AAA domain-containing protein and a 74-residue minibinder: questions and answers on edits

The target is an AAA domain-containing protein from Bacteria, possibly one domain of a longer chain.

Target sequence: MVKTIAIVNQKGEVGKTTISAILLSFLPKKNLKVLGVDVDPQANLSIIFLKNLPDNSTSYDLLLGKDIQPLKLKDFDLVFSNLKLAKIEQELSGVVAREYRLLKGLSKIRELYDVIIIDTPPSLSLLTLNSLFASDGIIVPTEAKFLGIVKLSNLWDILRGNKRIGNCSFYSTKHIIQDFT

Starting minibinder, the first template: MSEEYKEKKKLQKELQKLLKRFIKAMQSVNASDEKIEKVITEMIKVANGGSLTEEAIEKLEKLIEKLEKLAKKN

The predicted pose of the binder on its target:
Amino acid sequence: MVKTIAIVNQKGEVGKTTISAILLSFLPKKNLKVLGVDVDPQANLSIIFLKNLPDNSTSYDLLLGKDIQPLKLKDFDLVFSNLKLAKIEQELSGVVAREYRLLKGLSKIRELYDVIIIDTPPSLSLLTLNSLFASDGIIVPTEAKFLGIVKLSNLWDILRGNKRIGNCSFYSTKHIIQDFT
Amino acid sequence: MSEEYKEKKKLQKELQKLLKRFIKAMQSVNASDEKIEKVITEMIKVANGGSLTEEAIEKLEKLIEKLEKLAKKN
């Protein structure tokens, strides 16, 4: 079963991209097929891996409905961001159900992976909404008590559905989206 | 733009450099090493604190240095 998780933070920048980088580096060590998706126009996650960000098969292209091939890195695959993503709200002006674009794009490739990690922009935006609608759950680093009290081995078991830790569960994206809209 | 904006950009660049070091170190570690999981857990605690500050950067750097030493011992 594929688990799609958005890393969401509106105020603490150290948490979001750092958690994304940690998960993308550690989860493959547990024999998981992992995809990262950078949905932040600042591309903070993407620039960790490449100096020259590609113009093709990016999160911008994915949101426009183009077929993309995630870049294969050593331990996981990545859909890079770049500055073009800052124009996405203009590009999707007038598009019906524009908050579901990421979900639709990911549906074409999601079965290739065990876990998909989405690194979101730090503000409430159409990109954040797309990330939430595409996700089965979220991690909020500044308010994610789950990560503050859970060892990494327990996170793996929870993602596999084998274990719960106390009352700790992934938040439903449905409730979070209602708070943002 | 303010001095607050300039300070955040400086810290963002420092974080970027640290995460590049982290990714490189992780390519060389053995996944079953309990010491690696301990370091990762502490990094998550720092990240979970939220704010991009010099203190957070210093804590992350110390943890990444531990990871780099563990990666060298292999």
């Amino acid at each position: 079963m594929v688990k799609t998780i958005a890393i969401v933070n509106q105020k603490g920048e150290v948490g979001k991209t750092t958690i994304s980088a940690i998960l993308l580096s550690f989860l493959p060590k547990k024999n998981l097929k992992v995809l990262g998706v950078d949905v932040d126009p600042q591309a903070n996650l993407s620039i960790i891996f490449l100096k020259n960000l590609p113009d093709n098969s990016t999160s911008y292209d994915l949101l426009l409905g183009k077929d993309i091939q995630p870049l294969k890195l050593k331990d996981f695959d990545l859909v890079f961001s770049n500055l073009k993503l800052a124009k996405i709200e203009q590009e999707l002006s007038g598009v019906v159900a524009r908050e579901y674009r990421l979900l639709k794009g990911l549906s074409k490739i999601r079965e290739l992976y065990d876990v998909i990690i989405i690194d979101t922009p730090p503000s409430l935006s159409l990109l954040t909404l797309n990330s939430l609608f595409a996700s089965d759950g979220i991690i909020v680093p500044t308010e994610a008590k789950f990560l503050g009290i859970v060892k990494l081995s327990n996170l793996w078991d929870i993602l596999r559905g084998n274990k719960r830790i106390g009352n700790c569960s992934f938040y439903s994206t449905k409730h979070i989206i209602q708070d943002f809209t | 733009m303010s001095e607050e904006y300039k300070e955040k950009k400086k810290l963002q660049k420092e974080l970027q450099k640290l995460l590049k070091r982290f990714i490189k170190a992780m390519q060389s570690v053995n996944a079953s090493d309990e010491k690696i999981e301990k370091v990762i857990t502490e990094m998550i605690k720092v990240a979970n604190g939220g704010s991009l500050t010099e203190e957070a950067i210093e804590k992350l750097e110390k943890l990444i240095e531990k990871l780099e030493k563990l990666a060298k011992k292999n």

Every structure and outcome here is computed, not measured, so the binding effects are predictions that could be wrong, and whether any design really binds is unknown.

1. Q: Helix 1 of the binder carries L15 and L19. What does the pair L15F and L19K do, one edit adding an aromatic ring and the other a positive charge?
A: The modelled interface deteriorates sharply, and the template stays as it was. F15 keeps the old contact with the target's V14 and adds T18. L19 had covered T17, T18 and I48 of the target, but K19 keeps only I48. The binder also shifts, and neighbors Q16 and K20 lose their contacts with I47 and I48. Probably a charged side chain suits this partly greasy spot less well than leucine, though the two edits are not separated.

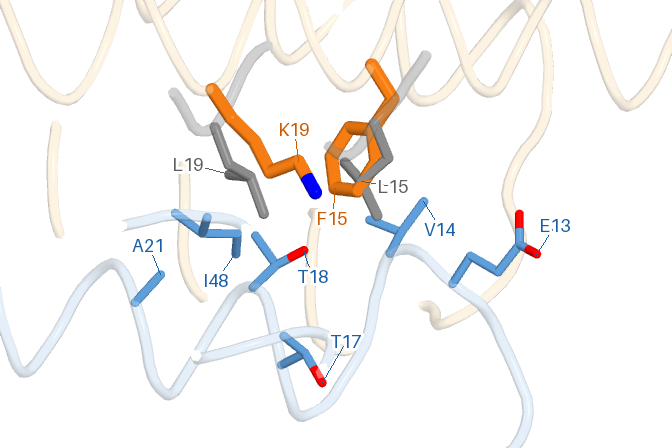
Close-up of L19K and L15F near the target's E13, V14, T17, T18, A21 and I48, with the old side chains gray, the new ones orange and the target blue. These views use one predicted model apiece and draw its polar contacts as dashes; the discussion ignores those that don't recur across predictions.

2. Q: K20 is in helix 1 and L52 in the loop after helix 2. What follows from K20L, which removes a charge, together with L52I, which only reshapes a greasy side chain?
A: With this pair the modelled interface gets worse, so neither edit is kept. K20 had lain against the target's I48, which L20 hardly reaches; L52 had rested on E13 and V14, and I52 has no lasting contact. The whole binder moves: L19 gains I22 and M26 gains K29, while L15 loses V14 and Q16 loses I47. The lost contacts fit the decline, but they don't show which edit starts it.

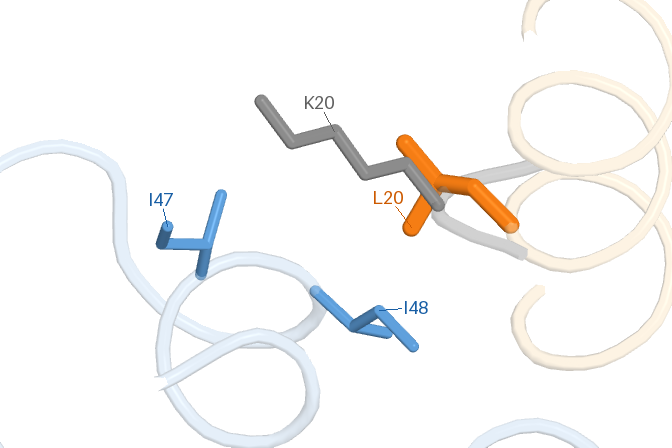
Close-up of K20L beside the target's I47 and I48.

3. Q: What if the same two positions take K20I, a branched greasy side chain, and L52Y, a large aromatic one?
A: A large drop in the modelled interface follows, and the template is unchanged. I20 only grazes the target's I48, and Y52 finds no stable partner in place of E13 and V14. The binder shifts again. V29 gains a backbone H-bond to K29, yet L15 lets go of V14, Q16 of I47 and L19 of T17. Y52 may simply be too large for the place L52 held, but K20I changes at the same time.

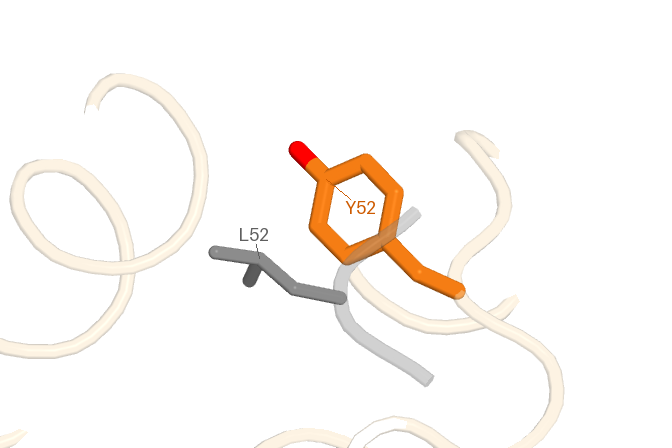
Close-up of L52Y, with the old binder laid onto the new pose and no target residue close enough to be drawn.

4. Q: L15A trims a side chain in helix 1, and A47V enlarges one in helix 2. How does the pair fare?
A: It makes the modelled interface worse, and the template carries on without it. A15 has little left of the contact L15 made with the target's V14. V47 keeps T18 and I19 and adds G15, so that side gains. Elsewhere Q16 loses I47 and L19 loses T17. A likely reason for the decline is that alanine is too short to cover V14, which the extra contact at V47 does not offset.

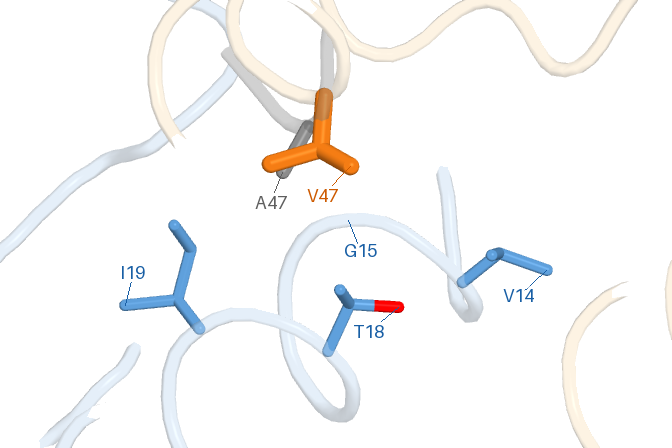
Close-up of A47V near the target's V14, G15, T18 and I19.

5. Q: Three edits arrive together: Q16M in helix 1, A31L in the loop between the helices and N48F in helix 2. All three add greasy bulk. What happens?
A: The modelled interface deteriorates, and all three are dropped. M16 trades the target's I47 for I48, and L31 nearly loses K29. N48 had touched P141 and made a side-chain H-bond to the backbone of A144; F48 instead covers G15, I19, P141 and E143. The binder shifts, D33 gains a salt bridge with K30, and L15 and L19 lose V14 and T17. Perhaps the bulky ring at 48 pushes the binder out of place, but the edits are not tested apart.

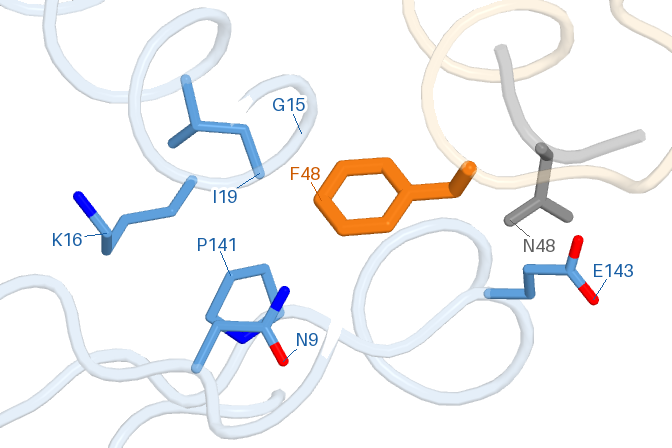
Close-up of N48F, with the old binder laid onto the new pose, near the target's N9, G15, K16, I19, P141 and E143.

6. Q: Q16M returns, now beside I44L in helix 2, which swaps one greasy side chain for another of equal size. What does this pair do?
A: Here the modelled interface improves, and M16 and L44 enter the template. Q16 had met only the target's I47, whereas M16 reaches N44, I47 and I48. L44 keeps I19, I22 and L152 but gives up L147. I40 exchanges L152 for I22, and L19 loses T17. Methionine, long and nonpolar, plausibly suits the two isoleucines better than glutamine, although I44L may share the credit.

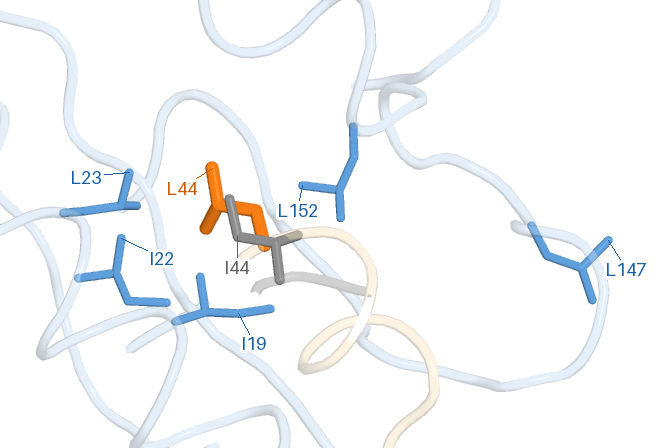
Close-up of I44L near the target's I19, I22, L23, L147 and L152.

7. Q: What do three ring-bearing edits do at once: Q12Y and K20F in helix 1, and N48H in helix 2?
A: They cost the modelled interface a great deal, and the template stays put. Y12 gains the target's V14, but L15 loses it. F20 hardly meets I48, where K20 had a fuller contact. N48 had shared a backbone-to-backbone H-bond with T142; H48 covers G15, I19 and P141 instead. The binder shifts, and M16 loses I47. Three larger side chains may be hard to fit together, but no single edit can be blamed.

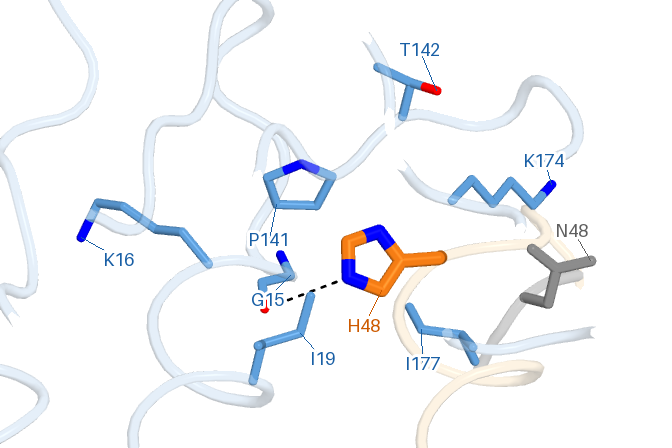
Close-up of N48H, with the old binder laid onto the new pose, near the target's G15, K16, I19, P141, T142, K174 and I177.

8. Q: Next come L19Y and M26L in helix 1 with E37M in helix 2, the last removing a negative charge. How do they do?
A: The modelled interface deteriorates severely, so the template keeps L19, M26 and E37. No placement of the edited binder can be trusted, so its new contacts can't be read. In the template, L19 covers the target's T18 and I48, M26 covers S25 and F26 and makes a backbone H-bond to K29, and E37 touches F26 and forms a salt bridge with K30. M37 has no charge with which to keep that salt bridge, a plausible part of the loss.

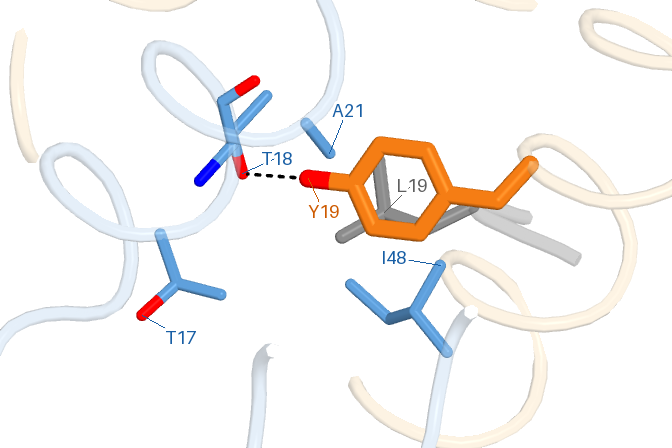
Close-up of L19Y near the target's T17, T18, A21 and I48.

9. Q: V29I adds a little greasy bulk in the loop, and N48A strips helix 2 of a polar side chain. What is the result?
A: The modelled interface improves, and I29 and A48 join the template. V29 had only a slight contact with the target's K29, while I29 makes a backbone H-bond to it. A48 gives up the backbone H-bond with T142 and settles on F146. M26 gains K29, Q27 gains a backbone H-bond to K74, and A31 loses K29. Small, nonpolar alanine probably suits F146, but the pair shares the credit.

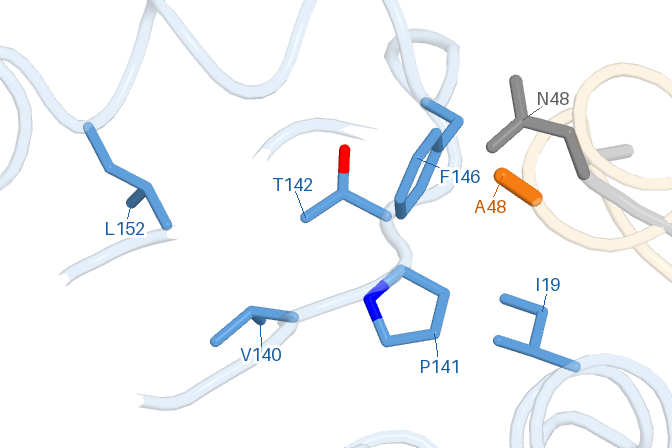
Close-up of N48A near the target's I19, V140, P141, T142, F146 and L152.

10. Q: L44E and K45E put two negative charges side by side in helix 2. What do they change?
A: They make the modelled interface worse, and the template keeps L44 and K45. L44 had covered the target's I19 and I22; E44 keeps I19 and swaps I22 for K151, which E45 also brushes. The binder shifts, and K8 gains a salt bridge with E13. Meeting K151 makes sense for negative charges, but a charge at 44 probably sits poorly beside the isoleucines.

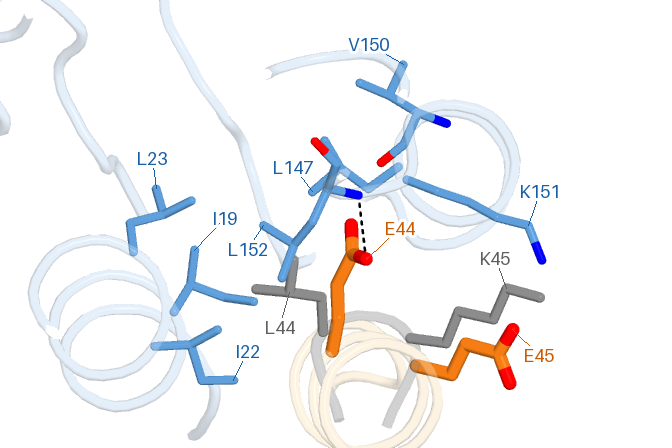
Close-up of L44E and K45E near the target's I19, I22, L23, L147, V150, K151 and L152.

11. Q: M43I shortens a greasy side chain in helix 2, and L52I is tried again in the loop. Does the pair help?
A: No, the modelled interface deteriorates badly, and both edits are left out. M43 had covered the target's I22, which I43 only grazes. I52 holds V14 just as L52 did. F22 loses S25, while E37 gains L152. The shorter reach of isoleucine at 43 is a likely reason, yet these modest contact changes hardly account for so large a drop.

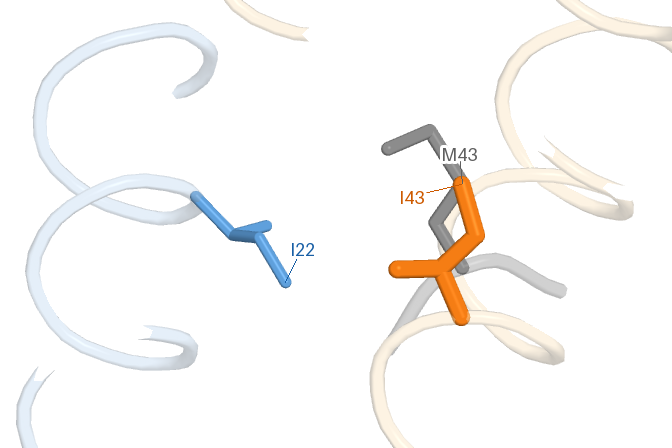
Close-up of M43I near the target's I22.

12. Q: F22Y adds a hydroxyl to a ring in helix 1, and G49D puts a negative charge in helix 2. What comes of them?
A: The modelled interface holds about level, and the template is not changed. Y22 keeps the target's I22 and S25 and adds a side-chain H-bond to the backbone of I22. D49 still brushes E143 but loses its slight contact with T142. S32 gains K29. Any benefit from the new H-bond may be offset by placing D49 near E143, since like charges repel.

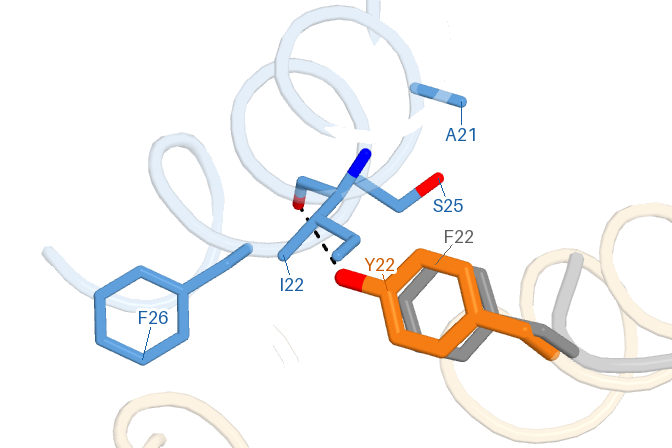
Close-up of F22Y near the target's A21, I22, S25 and F26.

13. Q: I23F enlarges a side chain in helix 1, while E37Q and L44Q bring neutral polar ones to helix 2. How does the trio fare?
A: The modelled interface suffers a large loss, and none of the three is kept. Again the binder has no dependable placement, so only the old contacts can be discussed. I23 had met the target's I48 and F49, E37 had touched F26 and paired with K30, and L44 had covered I19 and I22. Glutamine has no charge for the salt bridge, which may contribute, but the edits are not separated.

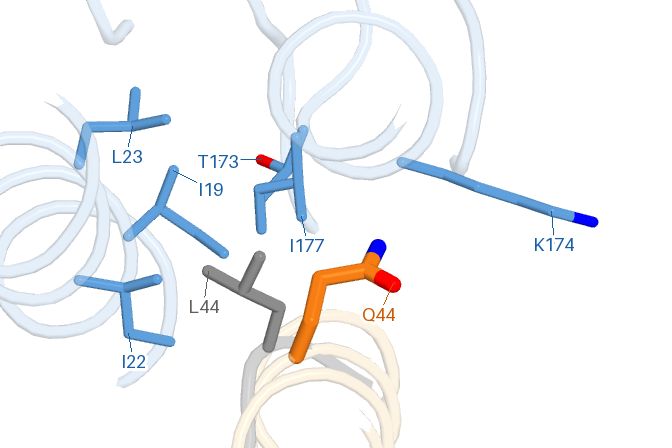
Close-up of L44Q near the target's I19, I22, L23, T173, K174 and I177.

14. Q: Two edits in helix 1 raise polarity or charge: L15S and Q27R. What do they do?
A: Together they set the modelled interface back a long way, and the template stands. S15 has only a trace of the contact L15 made with the target's V14. Q27 had touched K74 and made a backbone H-bond to it; R27 just brushes F49 and K74. K20 also loses I48. R27 and K74 are both positive, so repulsion may add to the loss of cover at V14.

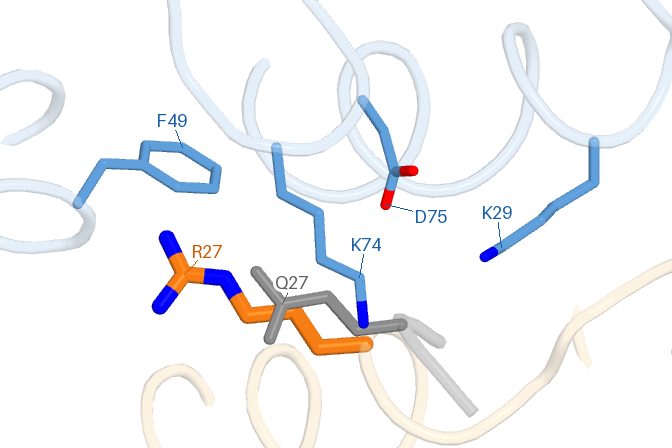
Close-up of Q27R near the target's K29, F49, K74 and D75.

15. Q: I23A and A31G trim side chains in helix 1 and the loop, and G49T adds a small one in helix 2. What happens?
A: The modelled interface improves, and A23, G31 and T49 enter the template. A23 keeps the target's F49 but gives up I48. G31 still brushes K29, and T49 still brushes T142 and E143. K20 gains I47, while Q27 loses its packing against K74 but not its backbone H-bond. The contacts don't clearly explain the gain, and no edit can claim it alone.

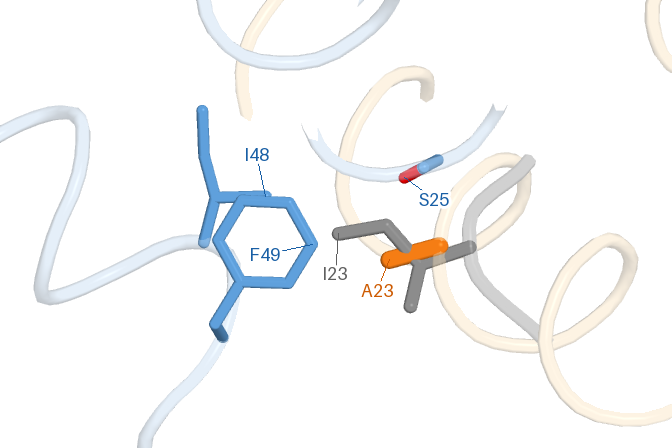
Close-up of I23A near the target's S25, I48 and F49.

16. Q: What do L19E and K20N in helix 1 do alongside L44G in helix 2, which removes a whole side chain?
A: The modelled interface deteriorates greatly, and the template keeps all three original residues. E19 holds on to the target's T18 and I48 and even gains an H-bond to T18. N20, however, barely meets I47 and I48, and G44 barely meets I19 and I22. L15 loses V14, and I40 loses I22. Glycine has no side chain to cover the isoleucines, a likely part of the loss.

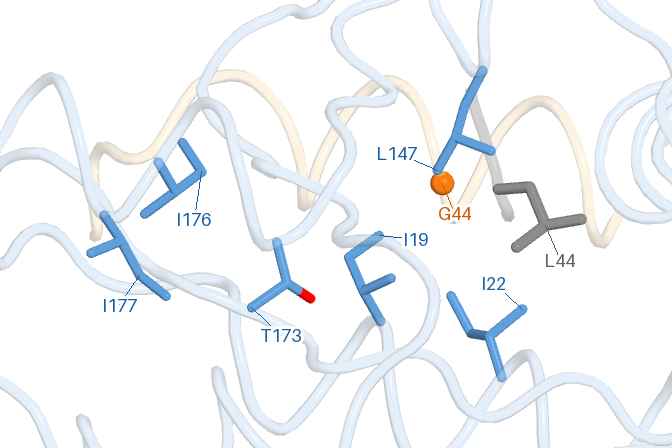
Close-up of L44G near the target's I19, I22, L147, T173, I176 and I177.

17. Q: Q12Y is tried again in helix 1, now with K45N in helix 2. What is the effect?
A: There is little to choose between the two modelled interfaces, and the template remains. Q12 had only brushed the target's E13; Y12 lies against N44 and forms an H-bond with it. N45 brushes F146, where K45 had no steady contact, and I36 gains F26. The contacts don't show why these additions bring no clear gain.

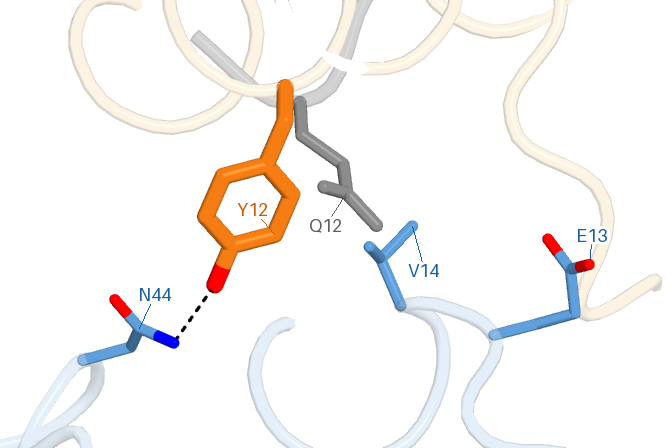
Close-up of Q12Y near the target's E13, V14 and N44.

18. Q: Three greasy side chains in helix 1 are swapped for other greasy ones: L19A, F22M and M26V. How does this turn out?
A: The modelled interface deteriorates, and the edits are set aside. A19 keeps the target's I48 but loses T18. M22 keeps I22 and trades S25 for A21. V26 keeps S25, K29 and the backbone H-bond to K29, but loses F26. I40 and L52 also lose I22 and V14. Alanine and valine are shorter than the side chains they replace, which probably leaves gaps.

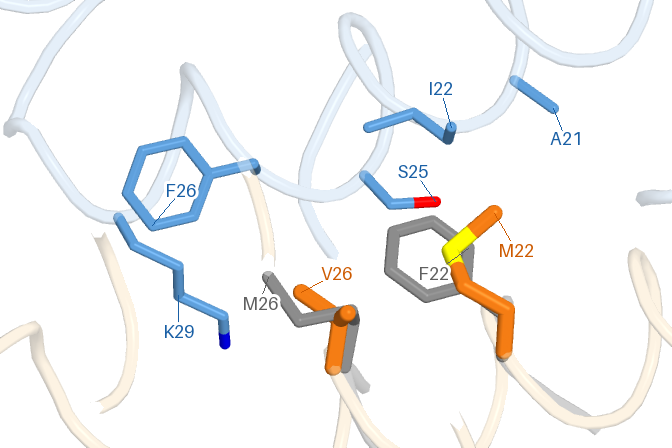
Close-up of M26V and F22M near the target's A21, I22, S25, F26 and K29.

The best design is therefore the template set in round 15, with Q16M, I44L, V29I, N48A, I23A, A31G and G49T. Its interface is predicted to be far better than the starting one.

Final minibinder: MSEEYKEKKKLQKELMKLLKRFAKAMQSINGSDEKIEKVITEMLKVAATGSLTEEAIEKLEKLIEKLEKLAKKN

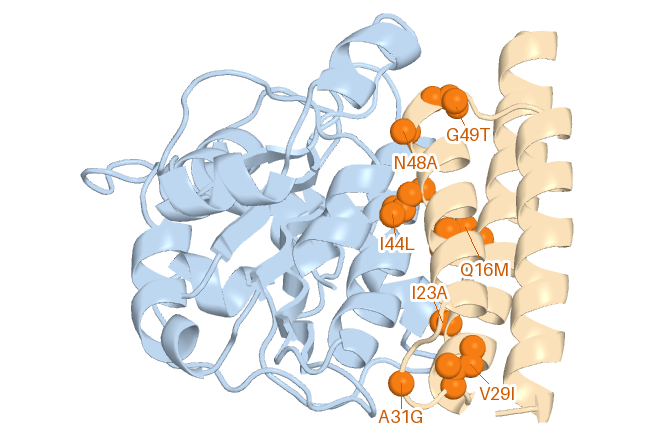
The whole final complex, with the target pale blue, the binder pale orange and the side chains that differ from the start shown as orange spheres.

What does this target want from a binder? The predictions favor a greasy face on helix 1. L15 covers the target's V14, M16 and L19 meet I48, F22 covers I22 and S25, and M26 covers S25, F26 and K29. Replacements at 15 and 19 all fall in losing groups, whether charged, polar, shorter or aromatic, so leucine looks the safer choice at both. K20 is the exception to the greasy rule: lysine keeps its place over leucine, isoleucine, phenylalanine and asparagine, each of which touches I48 less. At 22, tyrosine roughly matches phenylalanine when paired with G49D.

Helix 2 needs medium-sized greasy side chains at 43 and 44, facing the target's I22 and I19. Glutamate, glutamine and glycine at 44 all belong to losing groups. E37 is best left negative to pair with K30, since both neutral replacements come with an unreliable placement. Small residues look favored at 23 and 48, where alanine appears in improving groups and larger rings in losing ones.

The things to avoid are charge or lost length where leucine covers V14, I19 or I22, bulky rings at 48, and arginine near K74. Most edits were tried in company, so these are leanings rather than rules, and each would be worth testing alone.